# Editing a nanobody against an Fe-S metabolism associated protein

Let's begin with a lysine. It sits on a helix of our target, an Fe-S metabolism associated domain-containing protein from Bacteroidales, and offers a positive charge at a site rich in acidic and greasy side chains.

Here is the target: MKTKAIYKHQVDFIETLRELDTWVDKFNFLIDLSSLISPVCSSELIPYRIAACQSRTYFRAWSEDGLLRVDGWSNTPVQRGIVASMIKMFDHVPLSEFSTETDIFFHKNSGLINNLTPLRQEGLKEMIKRIIVLYKDTK

And here is the starting nanobody: QVQLVESGGGLVQAEGSLRLSCLVSGDIDSWYMMGWYRQAPGKQREFVARIKSSGSITYADSVRGRFTISKDNSKKTLYLQMGSLQPEDTAVYYCRLLGFSPYWGQGTQVTVSS

The two are predicted to dock like this:
Amino acid sequence: MKTKAIYKHQVDFIETLRELDTWVDKFNFLIDLSSLISPVCSSELIPYRIAACQSRTYFRAWSEDGLLRVDGWSNTPVQRGIVASMIKMFDHVPLSEFSTETDIFFHKNSGLINNLTPLRQEGLKEMIKRIIVLYKDTK
Amino acid sequence: QVQLVESGGGLVQAEGSLRLSCLVSGDIDSWYMMGWYRQAPGKQREFVARIKSSGSITYADSVRGRFTISKDNSKKTLYLQMGSLQPEDTAVYYCRLLGFSPYWGQGTQVTVSS
């Protein structure tokens, strides 16, 4: 039985989104999650802007004591909710749990990626890429 | 770790009333929806009532006007006041919470005799 943190939190996210009836409800859920992130952007995030996003969106990933660390912010509630979701799914996950890029699947399996504008799709892909590059560099 | 614990179920005569409670324990960072579902023997689990974080409340057609959902944030408790109960309301009633993660309670039996 698989109990890895990286799978558990992604499965939870997918299950929650699937229970909501419409994409309007799903986006409102993301907006509610945005309250988990400070309304004020930390100055430490300024270097980590996601260039693809029209919104002012920042995301960083780093390693600390064998753990994946993620942090971010956005000026729009939907994007901030997406960042909050990624923090909930990936912050403090042991880097040893990552093996391939297919270990990150929440965006495809929830249908989220297919319901974002093209620029938001590229922004989300870039955030995921920053995590993937990190664990490939640490191997 | 979040847990949902239902209470208040039991046996009641038709036209009677019951109040169900659902205590939320553990640390919950945020939530989007809390609600009640029920499952009668041999049937699929069905929606009864929900309250969203916005305050928006929705009822199933079969219970509108008879049931009232409410919550007390200070007690971390969700309620379902059930009035004018009928034998068709007999079911196991489940508390549901959608935060980042989804949660179910273990259920409480409500039995309405004619």

Numbering runs sequentially along each chain, with no antibody scheme. Our lysine, target K88, meets both D29 and F100 of the binder. Every structure and every effect on binding here is a computer prediction, and none is measured. Each variant is built on the best design so far, which I call the baseline.

## D to E at position 29, R to Q at 96

Binder D29, in CDR1, forms a salt bridge with target K88, and R96, in CDR3, forms one with target E19. I'd call this pair about neutral for predicted binding, so the baseline stays. E29 keeps its bridge and Q96 still hydrogen-bonds to target E19. Binder Y37 loses its bond to that glutamate, but R50 gains a bridge to target D21, which may compensate.

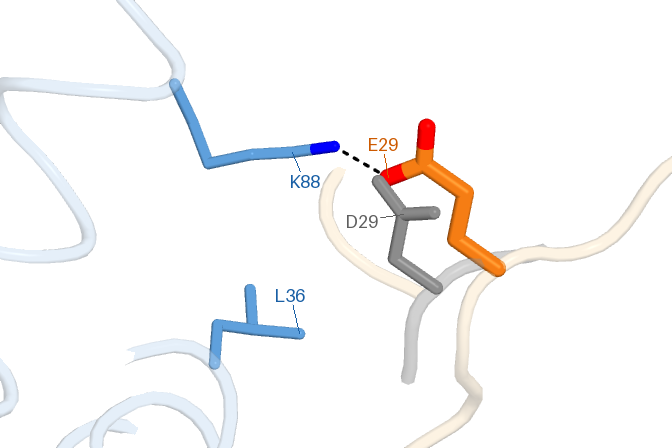
D to E at 29, with the old side chain gray, the new one orange and target L36 and K88 blue. In every panel, a dashed line is a polar contact in that particular model; the text goes by what most predictions agree on, which may be fewer bonds.

## W to K at position 31, R to H at 50, S to H at 101

W31 in CDR1 grazes target D32, R50 in CDR2 grazes target D21, and S101 in CDR3 hydrogen-bonds to target D12. My note on the prediction: probably a far worse binder. No reliable pose emerges, so contacts can't tell us why.

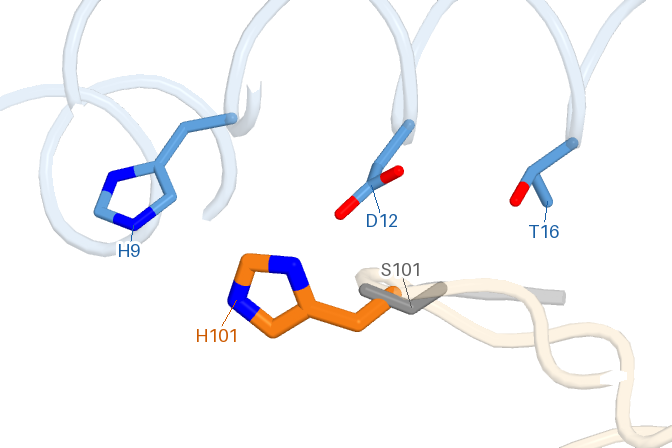
S to H at 101, near target H9, D12 and T16.

## D to N at position 29, L to H at 98, G to E at 99

D29 pairs with target K88. In CDR3, L98 rests on target E19 and L20, and G99 brushes target T16 and F29. Basically, these edits push predicted binding sharply downward. The binder's placement is uncertain, though I suspect a glutamate is hard to fit where only a glycine sits.

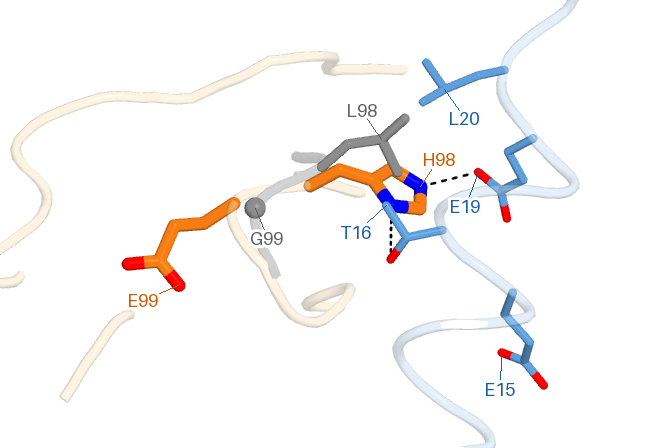
L to H at 98 and G to E at 99, near target T16, E19 and L20.

## Y to D at position 32, S to G at 101, P to I at 102

Y32, in CDR1, lies against target L20, N28, F29 and D32. S101 and P102 meet target D12, and the proline also touches target E15. I'd call this a heavy loser for predicted binding. There is no dependable pose, but trading a ring for an acid beside target D32 could cost packing and add repulsion.

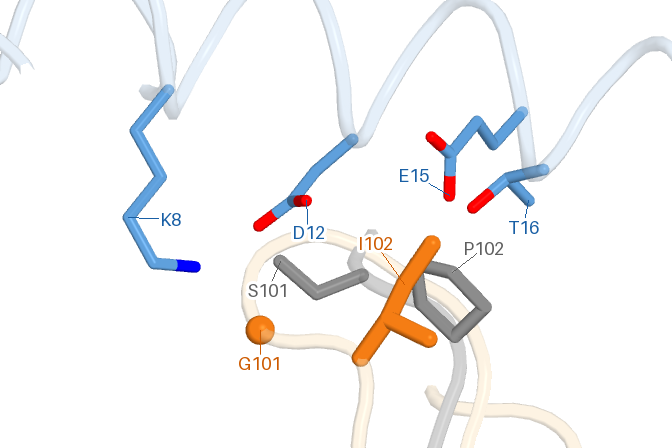
P to I at 102 and S to G at 101, near target D12, E15 and T16.

## S to A at position 101, P to S at 102

Again, S101 bonds to target D12, and P102 leans on target D12 and E15. The computed verdict: probably a much worse binder. A101 keeps its packing without the hydrogen bond, while S102 only skims target T16. Losing proline's packing and stiffness may matter, though this variant can't separate the edits.

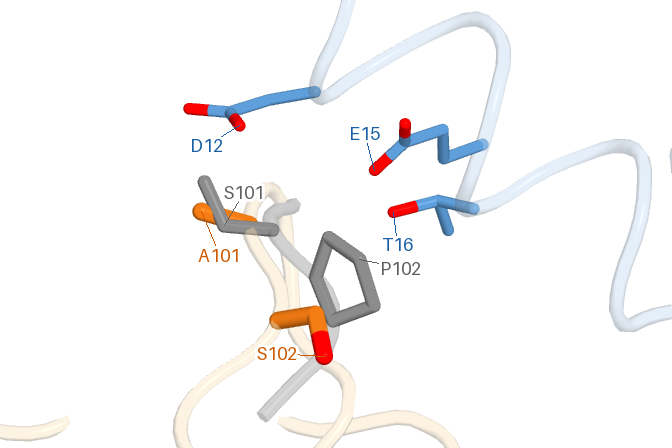
S to A at 101 and P to S at 102, near target D12, E15 and T16.

## W to V at position 31

W31 makes only glancing contact with target D32. Basically, this edit pushes predicted binding upward, and V31 joins the baseline. Valine hardly touches the target either, but binder Y32 gains a hydrogen bond to the backbone of target D25. Perhaps removing bulk lets the neighboring tyrosine settle.

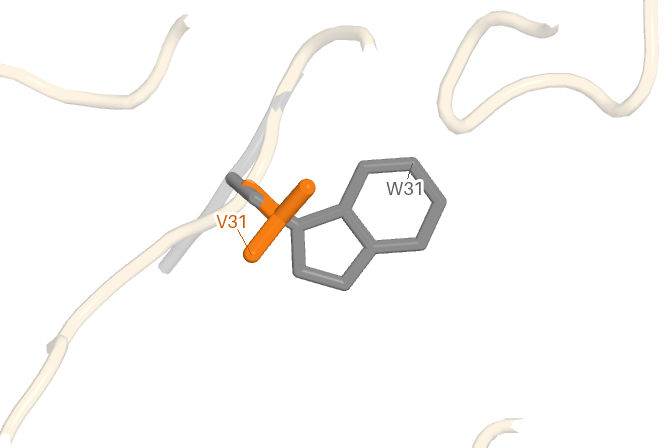
W to V at 31, with no target residue near enough to draw.

## Y to W at position 32

Y32 now has that backbone bond, plus its packing against target L20, N28, F29 and D32. I'd call tryptophan a big loser for predicted binding. It covers a similar patch, but the bond and the contact with target D32 disappear, and binder F100 leaves target H9. The larger ring probably can't reproduce tyrosine's fit.

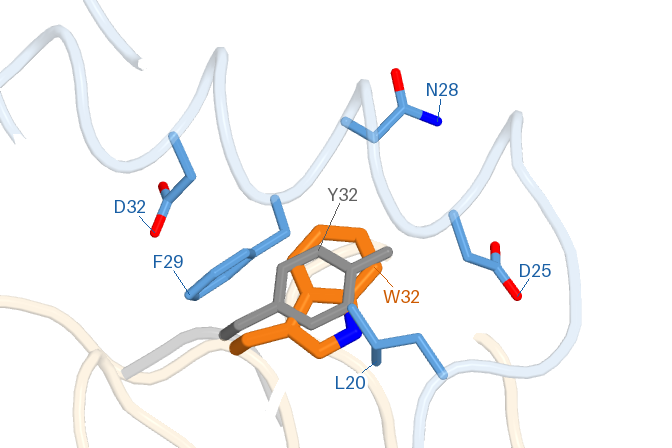
Y to W at 32, among target L20, D25, N28, F29 and D32.

## Y to F at position 32, F to L at 100

Y32 bonds to target D25, while F100, in CDR3, nestles among target H9, F13, L33, S85, K88 and M89. The prediction here reads: probably a far weaker binder. No convincing pose remains. One edit removes a hydroxyl and the other a well-surrounded ring, and either could be responsible.

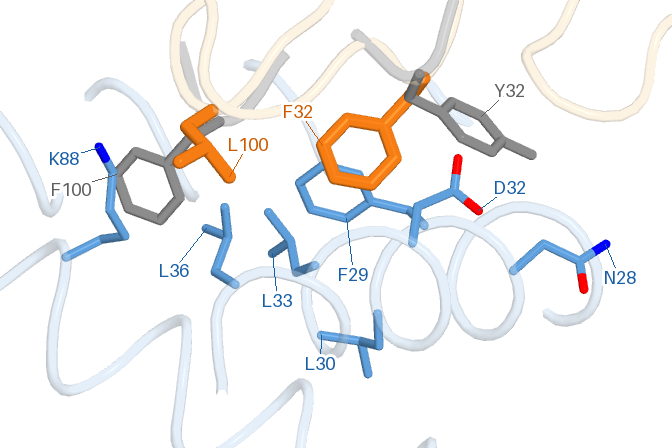
F to L at 100 and Y to F at 32, overlaid on the earlier pose near target F29, L33 and K88.

## F to Y at position 100

F100 fills that largely hydrophobic pocket, and its backbone bonds to target T16. Basically, one added hydroxyl pushes predicted binding steeply downward. The pose shifts, leaving Y100 against target L36 with a backbone bond to target K88, and binder D29 loses its salt bridge. I infer that the pocket has no room for a polar tip.

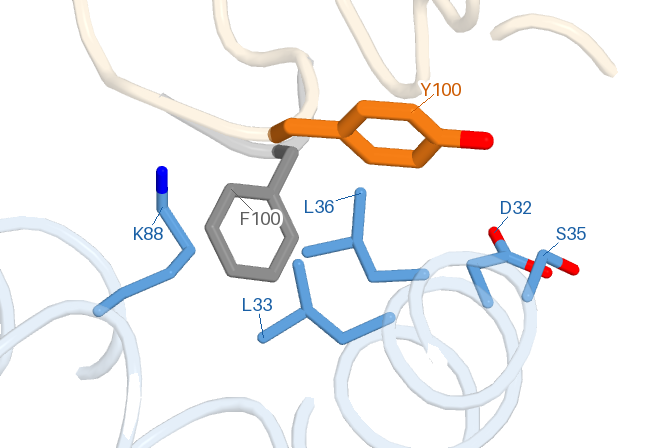
F to Y at 100, with the old binder overlaid on the new pose near target L33, L36 and K88.

## Y to I at position 32, R to H at 96, L to T at 98, P to Y at 102

In the baseline, Y32 covers the patch around target F29, R96 bridges target E15 and E19, L98 touches target T16 and E19, and P102 touches target D12 and E15. I'd call this set a major loser for predicted binding. It yields no trustworthy pose, plausibly because so much of the interface changes together.

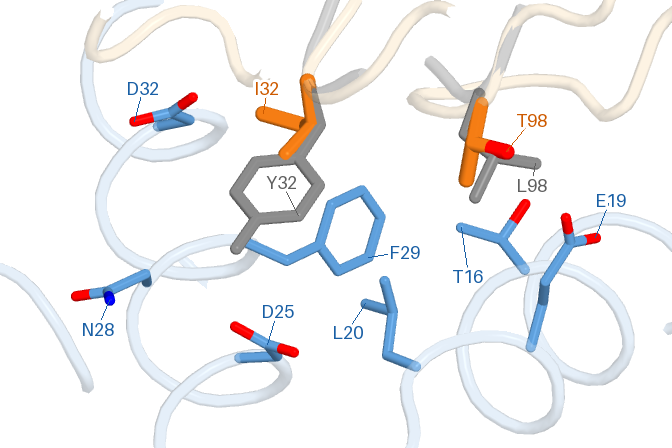
Y to I at 32 and L to T at 98, overlaid on the earlier pose near target E19, L20 and F29.

## I to K at position 57, S to A at 101

I57, in CDR2, has no consistent target contact, and S101 bonds to target D12. My note on this prediction: probably a better binder, so both edits enter the baseline. K57 stays off the target, A101 keeps only its packing, and binder R96 loses its bridge to target E15. The contacts don't explain the gain, but serine's bond looks dispensable, which casts suspicion on the proline edit in the earlier pair.

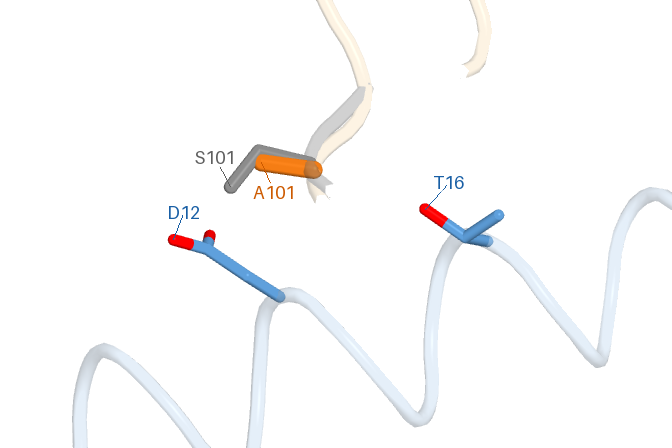
S to A at 101, near target D12 and T16.

## K to T at position 52, A to S at 101, P to N at 102

K52, in CDR2, bridges target D25, A101 touches target D12, and P102 lies on target D12 and E15. Basically, the trio pushes predicted binding upward and becomes the baseline. N102 hydrogen-bonds to target D12, E15 and T16, while T52 and S101 make only faint contact. The pose shifts, moving binder Y32 onto target L33, L36 and K88 and breaking the salt bridge from D29. Asparagine's network may outweigh the lost bridges, though it isn't tested alone.

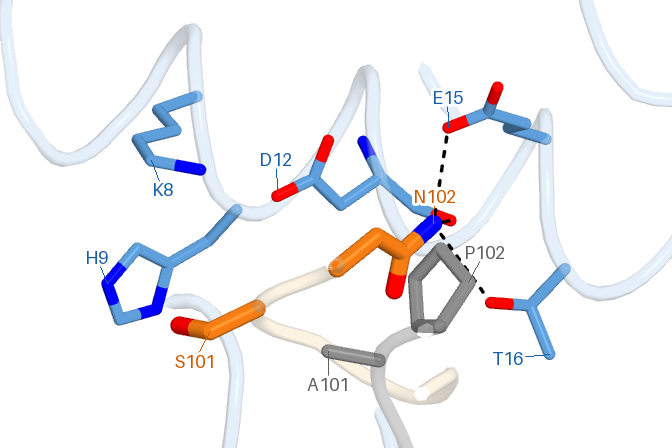
P to N at 102 and A to S at 101, near target H9, D12, E15 and T16.

## S to Y at position 30, S to K at 101

S30, in CDR1, just reaches target K88, and S101 brushes target H9 and D12. I'd call this pair a loser for predicted binding. K101 adds little, while Y30 covers target F29, L33 and L36 and bonds to target D32. Binder Y32 gives up target L33, L36 and K88, so the tyrosines may compete for one surface.

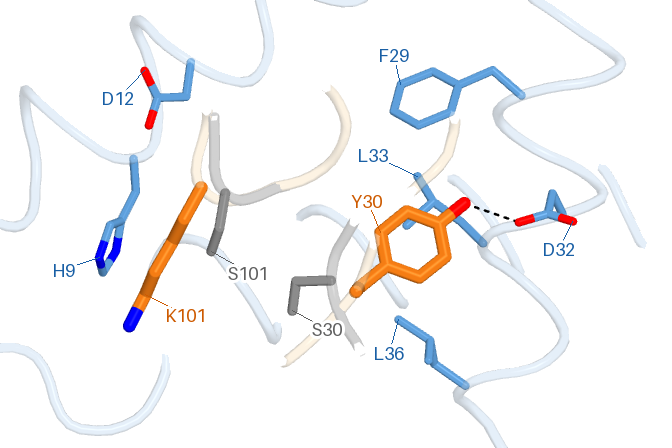
S to Y at 30 and S to K at 101, with the old binder overlaid on the new pose near target D12, F29 and L33.

## D to Y at position 29, S to W at 54, L to I at 98

The backbone of D29 bonds to target K88, S54 in CDR2 bonds to target D32, and L98 rests on target T16 and E19. The computed verdict: probably a far worse binder. Without a credible pose, crowding by the new rings is only a guess.

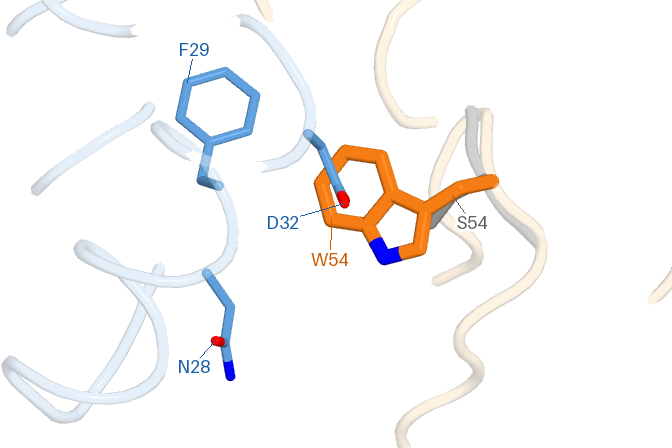
S to W at 54, overlaid on the earlier pose near target N28, F29 and D32.

## D to F at position 29, N to Q at 102

D29 has its backbone bond to target K88, and N102 links target D12, E15 and T16. Basically, these edits push predicted binding a long way down. The new phenylalanine finds no lasting partner, Q102 misses target E15, and binder Y32 leaves target F29, L33 and L36. A disturbed CDR1 or the longer amide could each contribute.

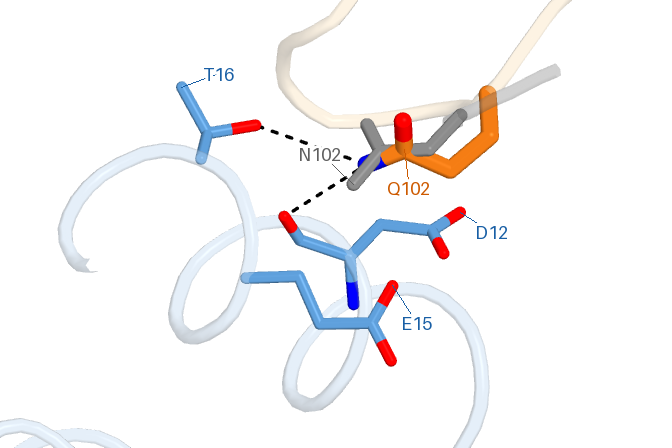
N to Q at 102, near target D12, E15 and T16.

## S to Y at position 30, R to Y at 50, T to Y at 52, S to W at 54

S30 grazes target K88, and R50 touches target L20 and bonds to the backbone of target E19. T52 skims target D32, to which S54 bonds. I'd call this set a severe loser for predicted binding. Y30 again takes surface from binder Y32, and Y50 bonds to target E19, but Y52 hardly engages and W54 holds nothing. The added bulk seems mostly to displace existing contacts.

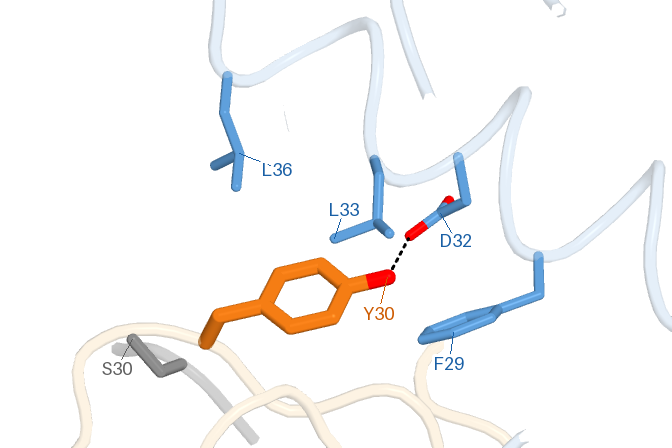
S to Y at 30, with the old binder overlaid on the new pose near target F29, D32, L33 and L36.

## M to V at position 33, S to R at 56, K to I at 57, T to A at 58

M33, in CDR1, touches target L20, while the three CDR2 residues have no stable target contact. The prediction reads: probably a better binder, and we keep all four edits. V33 meets target L20 and F29, and R56 bridges target D32 and bonds to the backbone of target N28. I57 and A58 remain unengaged. Binder D29 regains its salt bridge, and V31 takes over packing from Y32. Better shape fit and charge pairing may both help, but no edit earns sole credit.

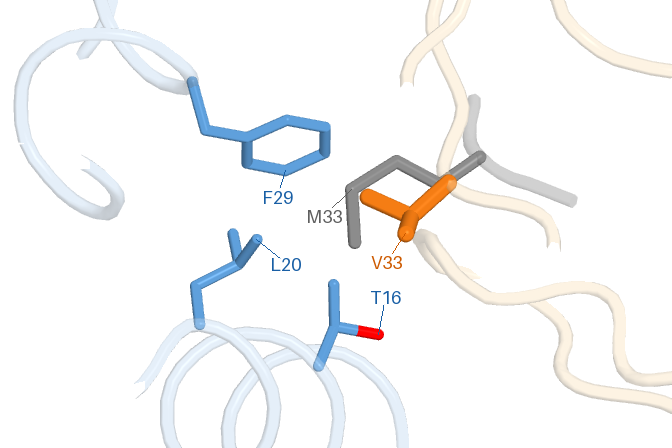
M to V at 33, near target T16, L20 and F29.

## What this target wants

That variant is the best overall, with a confidently modelled interface and far better predicted binding than the start.

Here is its sequence: QVQLVESGGGLVQAEGSLRLSCLVSGDIDSVYVMGWYRQAPGKQREFVARITSSGRIAYADSVRGRFTISKDNSKKTLYLQMGSLQPEDTAVYYCRLLGFSNYWGQGTQVTVSS

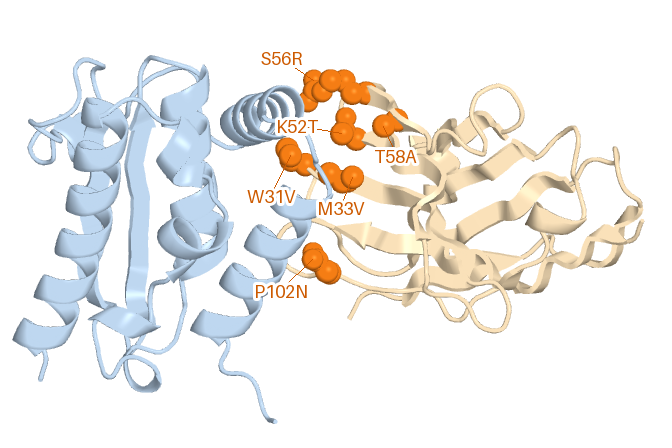
The final complex, with the target pale blue, the binder pale orange and side chains that differ from the start as orange spheres.

The predictions favor phenylalanine at binder position 100, seated among target F13, L33, S85, K88 and M89. Around it, the best design keeps L98 and a small G99 against target T16, and uses the short amide of N102 to bond to target D12 and E15.

In CDR1, they favor compact hydrophobic side chains, with V31 and V33 covering target L20, F29, L33 and L36. Complementary charges surround this packing: binder D29 faces target K88, R50 faces target D21 and D25, R56 faces target D32, and R96 faces target E15. Binder Y37 and S54 add hydrogen bonds. Of the retained edits, only V31 is tested alone.

The predictions argue most directly against tyrosine at 100 and tryptophan at 32, although Y32 is no longer a main contact in the final pose. More tentatively, they disfavor aromatic residues at 29, 30 and 54, so I'd keep large new rings away from those positions.